# Minibinder mutations against a DUF4402 domain-containing protein

The target was a DUF4402 domain-containing protein from Sphingomonadales.

Target sequence: MKKFVLAAFGAAFAIPAAAAPGDTDTAQGVATAVIVAPISIVHDGGALDFGTIVPGTTGGTVVVTTAGVGSVTGDVTFVPTSTNSEDTFTVTGDANRDFNIVAGNEVMAGMSFTTDVATTGSLDASGLATVSVGGTLTVAANQAAGTYNGTYDVTVSYN

Starting binder sequence: SLPIINIIFLRNFKKAPEAKDSKEFMKYAKRMRNNLKEMREEGVDLSALDMTPEEMKEKFEEKVKEFPEEEQEEVREVLEEVYEEMEKVEAQ

Here is the predicted structure of the unmutated complex.
Amino acid sequence: MKKFVLAAFGAAFAIPAAAAPGDTDTAQGVATAVIVAPISIVHDGGALDFGTIVPGTTGGTVVVTTAGVGSVTGDVTFVPTSTNSEDTFTVTGDANRDFNIVAGNEVMAGMSFTTDVATTGSLDASGLATVSVGGTLTVAANQAAGTYNGTYDVTVSYN
Amino acid sequence: SLPIINIIFLRNFKKAPEAKDSKEFMKYAKRMRNNLKEMREEGVDLSALDMTPEEMKEKFEEKVKEFPEEEQEEVREVLEEVYEEMEKVEAQ
């Protein structure tokens, strides 16, 4: 029986190892990391389409909602065959994560427009989301006839 | 996994027959046309589409017939652009 070997513990642990100069002690830490899928955004091939517009003599605006519903202010009117559309983008990334959305840098020679978009979105269980973009076009009094094309940027980032 | 442009194209392809009116149908059809142009530029083929071109044309023609007769020609013109772009993708 090794009972006397165990009884020597009273002397063996009388000096905790952490107290002696020049001795050593070791503790175990824990490390963790989380890796997420990269976020990306791709244009769906549509356009923010303000339609076919008669400018009027006082001017106004054309509004397209994020659901693609067009309306006008001032004496601006749509021609009868005019159609409107929101623009859309597909976001891919890590499933069920939220992301921030910023739209801007609107450029159009001959007129100006602004974009309207949600400031946040959420990726679904498949790591996909849709971002819908509306906007407001400013139409001058007696705006010159012609086709106006523009661009804008959409940037997404994880929260 | 599929290239993202295939996912976008297939989504627009699925939405077009669900359109409420000819304007909404043409919106998705024009998106499909533009998706096909991008697929050709990137060298992505139509293998993700589980349907023959003829089956697709029949499906879209059935939908076109639901629209007012005076609107149908414009819709078919947009569809011809889609079919032309599909042929270009198939030829690569």

All structures and binding effects here were computed, not measured, and experiments might show otherwise.

## Helix 1 and the target strands

The first trial made p.Asn12Tyr in binder helix 1, where Asn12 had hydrogen-bonded to the backbone of target Asp44. In predicted binding, the variant was improved, and it became the running best. Tyr12 packed against target Asp44 and hydrogen-bonded to both it and Thr88, although binder Arg31 lost contact with target Gly45. The longer, hydroxyl-tipped ring probably helped by bridging a loop and a strand.

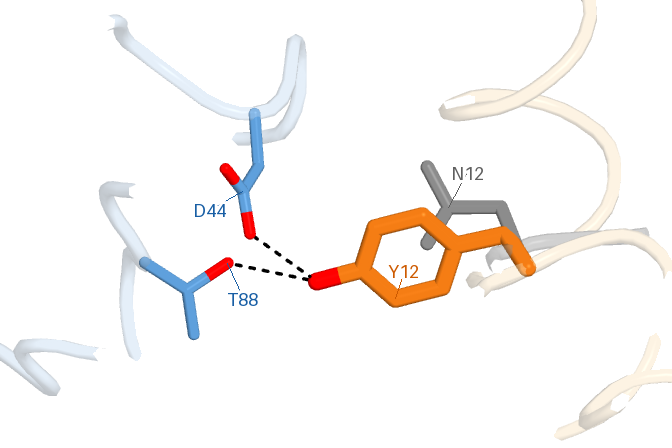
Binder p.Asn12Tyr beside target Asp44 and Thr88, with the old side chain gray, the new one orange and target residues blue. In every panel, a dashed line is a polar contact in that particular model; the description keeps to bonds found in a majority of the models.

Next, p.Ile8Asn replaced a helix 1 side chain that lay against target Val42, Asp44 and Thr90. The call was that predicted binding was sharply down. The variant could not be placed reliably on the target. A polar amide was probably a poor substitute against the nonpolar surfaces of valine and threonine.

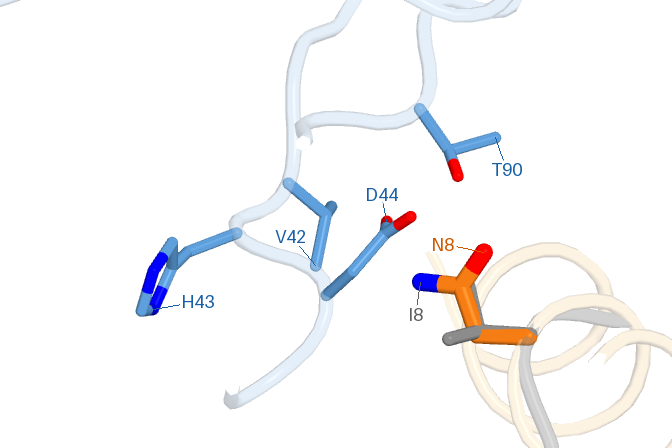
Binder p.Ile8Asn, overlaid on the earlier design's pose, near target Val42, Asp44 and Thr90.

A variant with p.Ile8Arg and p.Tyr12Arg was built from the running best, altering the same packing site and the hydrogen bonds to target Asp44 and Thr88. It was predicted to be much the weaker binder. No dependable complex emerged. Two flexible, charged side chains may have fitted poorly despite the nearby acid, but their effects could not be separated.

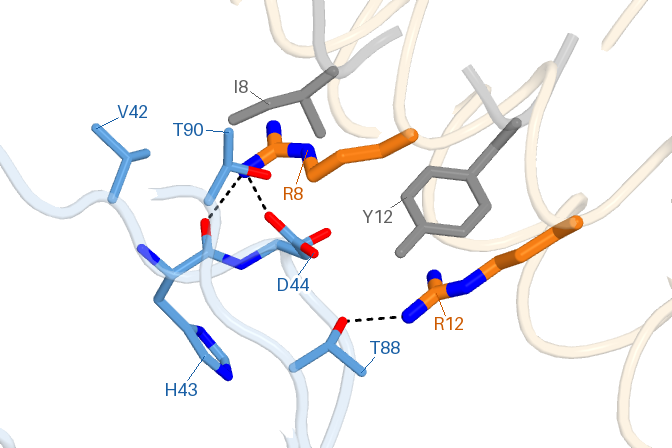
Binder p.Ile8Arg and p.Tyr12Arg near target Val42, Asp44, Thr88 and Thr90.

The following trial paired p.Ile4Thr with p.Tyr12Phe. Binder Ile4 had rested on target Val42, Thr90 and Thr92, and Tyr12 on Asp44, with hydrogen bonds to Asp44 and Thr88. Introducing the pair was predicted to lower binding greatly. The binding mode became uncertain. Threonine offered less nonpolar surface and phenylalanine lacked the hydroxyl, and either loss could have been responsible.

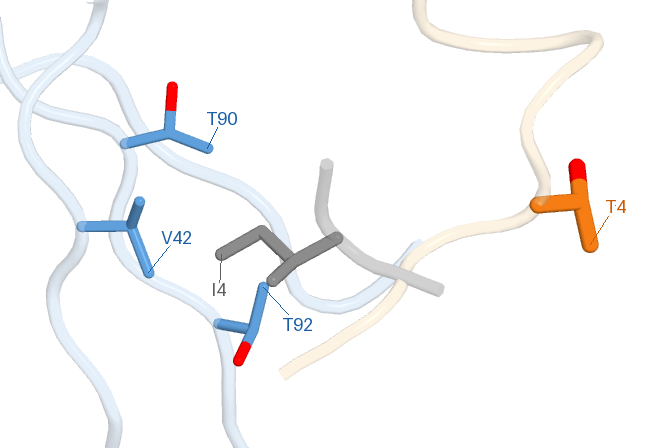
Binder p.Ile4Thr, overlaid on the earlier design's pose, near target Val42, Thr90 and Thr92.

Then p.Ile8Val was combined with p.Tyr12Phe, trimming two binder side chains that both touched target Asp44. The complex was expected to form far less readily. No trustworthy arrangement was found, although only a methylene and a hydroxyl had gone. This suggested a closely fitted site, without showing which loss mattered.

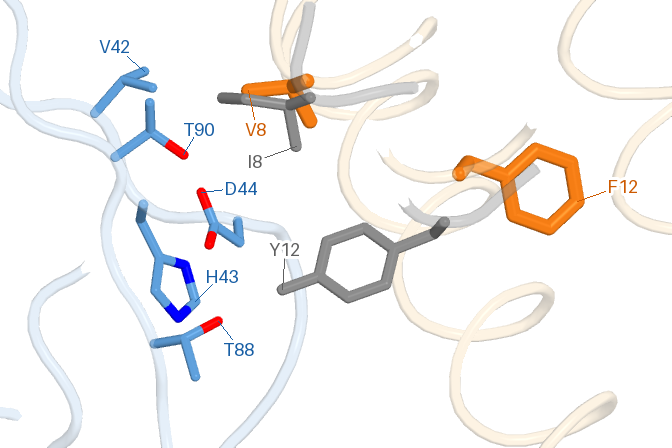
Binder p.Ile8Val and p.Tyr12Phe near target Val42, Asp44, Thr88 and Thr90.

On its own, p.Ile8Ala shortened the side chain covering target Val42, Asp44 and Thr90 to a methyl group. Binding-wise, the variant was predicted to be severely impaired. It had no well-defined position on the target. Together with the asparagine result, this implied that binder position 8 needed bulk as well as nonpolar character.

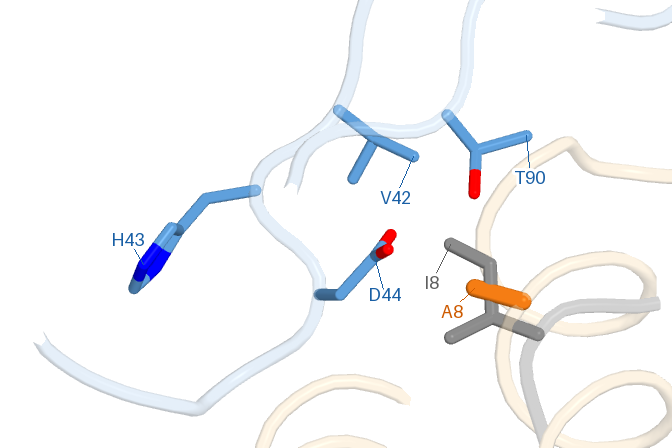
Binder p.Ile8Ala near target Val42, Asp44 and Thr90.

## Helix 2 and the target loops

In binder helix 2, p.Lys23His replaced a lysine that leaned on target Thr83. Here the prediction was that binding was up, and the variant became the running best, carrying Tyr12 with it. His23 kept the Thr83 contact and added a hydrogen bond to the backbone of target Asn84. A compact ring with polar nitrogens probably suited this loop better than a mobile chain.

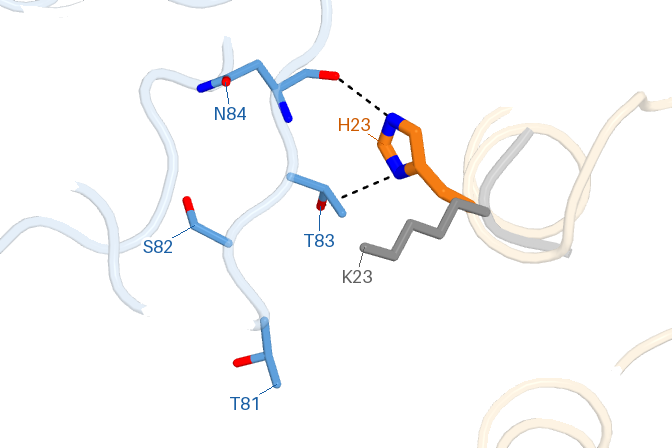
Binder p.Lys23His beside target Thr83 and Asn84.

The p.Arg31His variant was then made from the running best. Binder Arg31 had touched target Gly46 and hydrogen-bonded to Ser85 and the backbone of Glu86. The variant was modelled as the weaker binder by a wide margin. His31 packed against target Asp44, Gly45 and Gly46 and hydrogen-bonded to the Asp44 and Gly46 backbones, but no longer reached Ser85 or Glu86. Spanning both loops apparently mattered more than close contact with one.

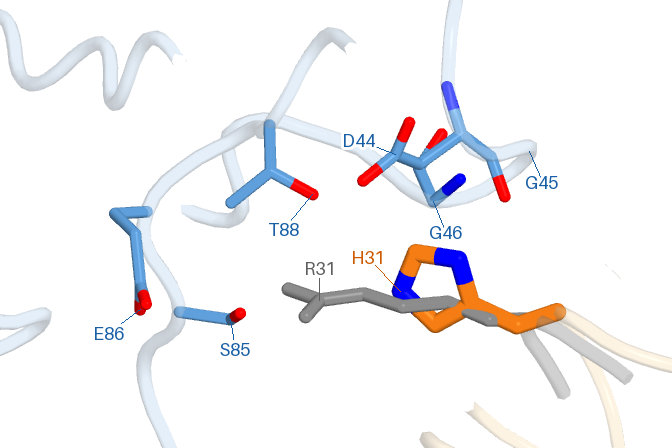
Binder p.Arg31His among target Asp44, Gly45, Gly46, Ser85 and Glu86.

The next mutation, p.Asn34Arg, changed a helix 2 residue that sat against target Gly45 and hydrogen-bonded to its backbone. Introducing it lowered predicted binding substantially. Arg34 still touched Gly45 but lacked the hydrogen bond, and binder Arg31 lost contact with target Gly46. A short polar side chain seemed better suited to the exposed backbone of this loop.

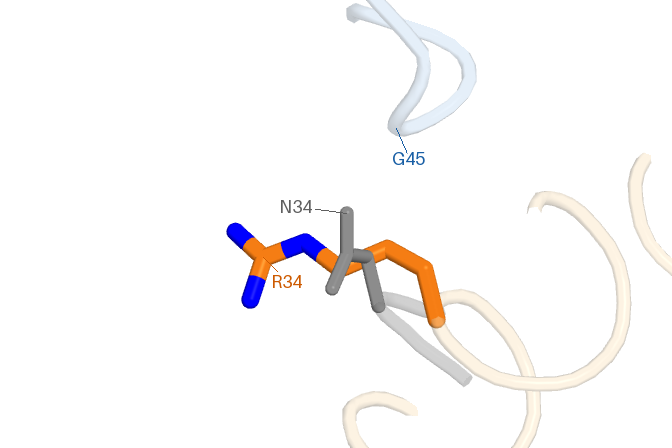
Binder p.Asn34Arg beside target Gly45.

With p.Lys27Tyr, the trial replaced the helix 2 lysine that formed a salt bridge with target Glu86. The complex was predicted to form much less readily. The variant's placement was unreliable. Tyrosine could not supply the positive charge, the likeliest explanation, though its bulk may also have interfered.

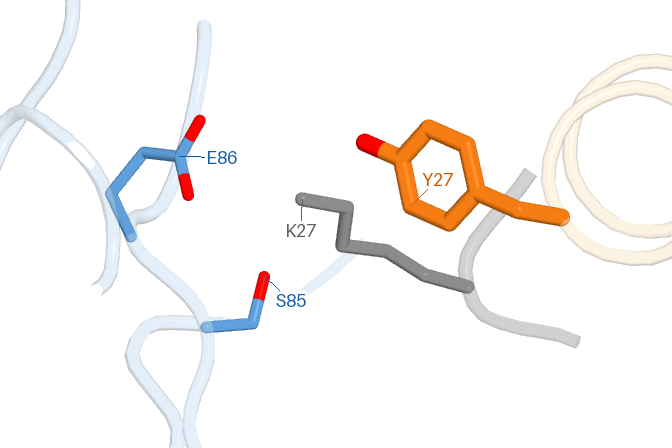
Binder p.Lys27Tyr near target Ser85 and Glu86.

## Both helices and the surface around target Asp44

One trial joined p.Asn6Phe in helix 1 to p.Asn34Asp in helix 2. Binder Asn6 had no persistent target contact, while Asn34 packed and hydrogen-bonded at target Gly45. Computed binding was improved, and both mutations entered the running best. Phe6 made no lasting contact either. Asp34 stayed against Gly45 and hydrogen-bonded to the backbone of target Gly46 instead.

Elsewhere, binder Lys27 gained contact with target Ser85, binder Ile7 left target Leu128, and binder Arg31 lost its Gly46 contact and Ser85 hydrogen bond. A carboxylate is a good acceptor for a backbone amide, but these mixed changes did not clearly explain the gain, and neither mutation could be credited alone.

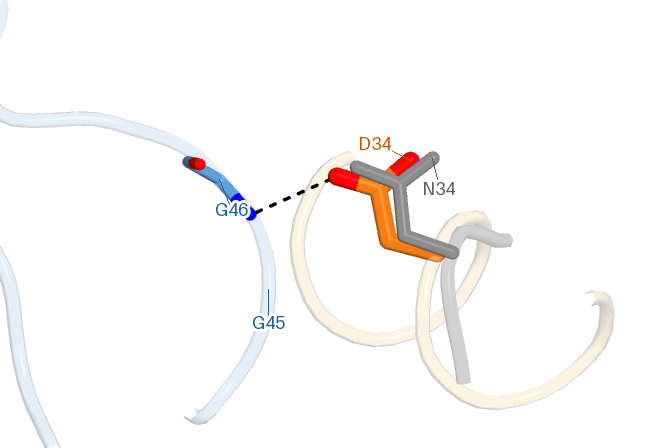
Binder p.Asn34Asp beside target Gly45 and Gly46.

Next came p.Asn35Met in helix 2, where the asparagine had hydrogen-bonded to the backbone of target Asp44. The computed call was that binding was up, and the variant became the running best. Met35 packed against Asp44 without that bond, and binder Arg31 gained contact with target Thr88. The flexible nonpolar chain may have filled the space well enough to outweigh the lost bond.

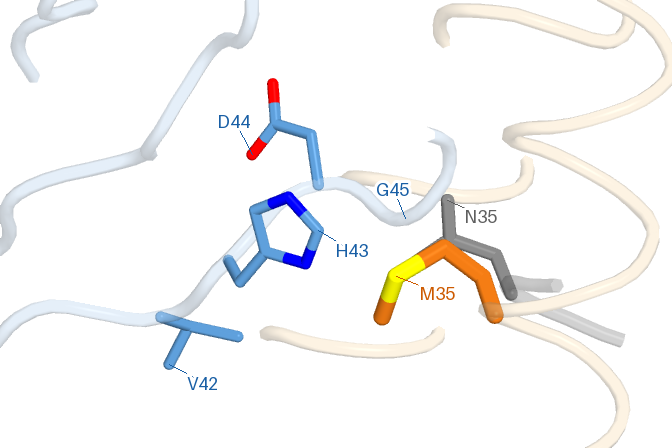
Binder p.Asn35Met near target Val42, His43, Asp44 and Gly45.

A variant with p.Lys27Glu and p.Met35Val was built on that design. Binder Lys27 had touched target Ser85 and paired with Glu86, while Met35 lay on Asp44. It was predicted to be by far the weaker binder. No convincing complex was obtained. Glutamate could have repelled target Glu86, and valine is shorter and less favorable in helices, so either might have contributed.

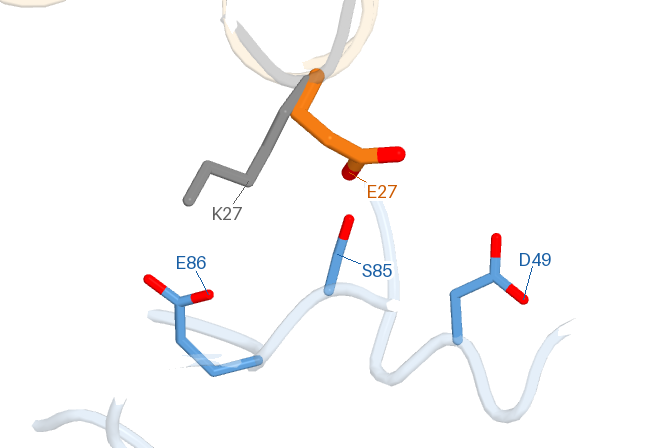
Binder p.Lys27Glu, overlaid on the earlier design's pose, near target Asp49, Ser85 and Glu86.

The pair p.Arg11Asn and p.Asp34Ser followed. In helix 1, Arg11 had made a salt bridge with target Asp44 and a hydrogen bond to Thr90, while Asp34 met target Gly45 and Gly46. Introducing both was expected to reduce binding steeply. The docking became uncertain. Losing arginine's charge and reach was a plausible cause, but it was not tested apart from the serine.

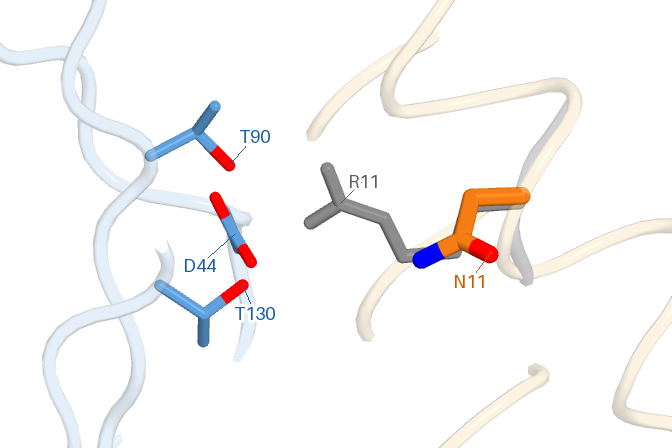
Binder p.Arg11Asn, overlaid on the earlier design's pose, near target Asp44, Thr90 and Thr130.

Another trial combined p.Ile8Lys with p.His23Leu. Binder Ile8 still covered target Val42, Asp44 and Thr90, and His23 touched Thr83 and Asn84, hydrogen-bonding to the latter's backbone. The modelled complex formed far less readily. Its geometry could not be trusted. Lysine put charge at a nonpolar site and leucine could not make the side-chain hydrogen bond, either of which might have hurt.

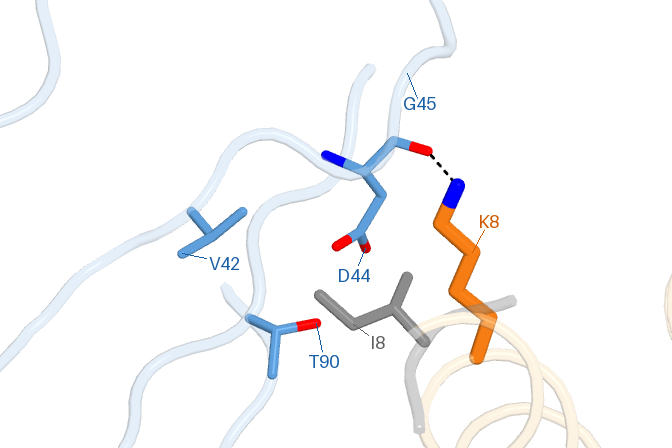
Binder p.Ile8Lys near target Val42, Asp44, Gly45 and Thr90.

The mutations p.Arg31Leu and p.Asp34Ile were made together. Binder Arg31 had by then packed against target Asp44, Gly45 and Thr88, with a backbone hydrogen bond and a salt bridge to Glu86, while Asp34 engaged Gly45 and Gly46. Predicted binding was heavily impaired. No reliable binding mode remained. Nonpolar side chains probably left the loops' polar groups without partners, though each mutation's share was unknown.

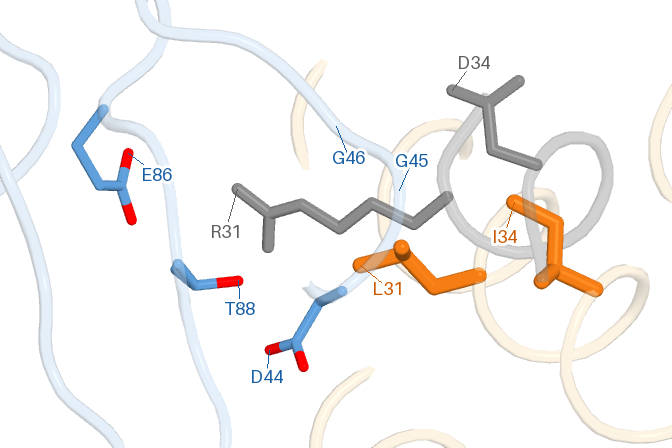
Binder p.Arg31Leu and p.Asp34Ile near target Asp44, Gly45, Gly46, Glu86 and Thr88.

A single mutation, p.Tyr12Arg, replaced the ring that lay on target Asp44 and hydrogen-bonded to it and Thr88. The call was a large drop in predicted binding. The variant found no dependable placement, suggesting that a complementary charge could not replace tyrosine's shape and hydroxyl. This mutation might therefore have been enough to explain the earlier double-arginine result.

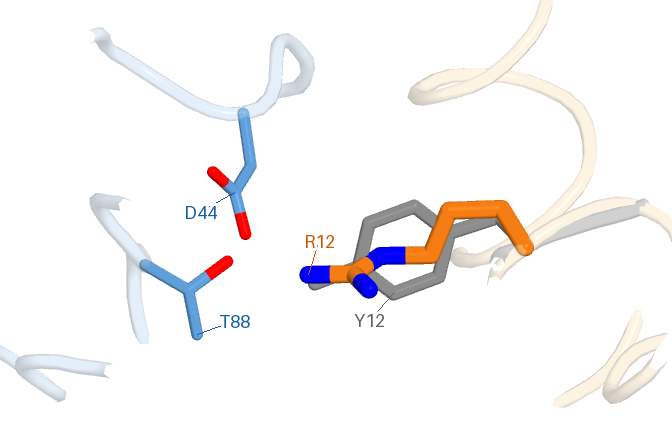
Binder p.Tyr12Arg, overlaid on the earlier design's pose, near target Asp44 and Thr88.

## What the target wants from a binder

The best design overall carried p.Asn6Phe, p.Asn12Tyr, p.Lys23His, p.Asn34Asp and p.Asn35Met. It was predicted to bind far better than the starting design, with a confidently modelled interface.

Final binder sequence: SLPIIFIIFLRYFKKAPEAKDSHEFMKYAKRMRDMLKEMREEGVDLSALDMTPEEMKEKFEEKVKEFPEEEQEEVREVLEEVYEEMEKVEAQ

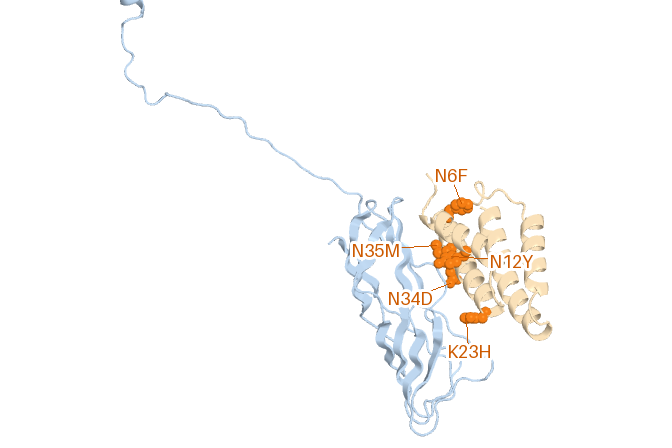
The whole final complex, with the target pale blue, the binder pale orange and side chains that differ from the start as orange spheres.

On binder helix 1, the predictions favored a bulky nonpolar isoleucine at position 8, over target Val42 and Thr90, and tyrosine at 12, linking target Asp44 and Thr88. Binder Ile4 on target Thr92 and Arg11 paired with target Asp44 also seemed worth keeping, although they were only changed alongside other positions.

On helix 2, they favored histidine at 23 for the target Asn84 backbone, lysine at 27 and arginine at 31 toward target Glu86, and methionine at 35 against target Asp44. Position 34 appeared to need a short polar group for the target's Gly45–Gly46 backbone, although aspartate was only introduced together with Phe6.

The predictions argued against shrinking binder position 8 or making it polar, placing arginine at 12 or 34, and giving up the long, positive side chains at 27 and 31.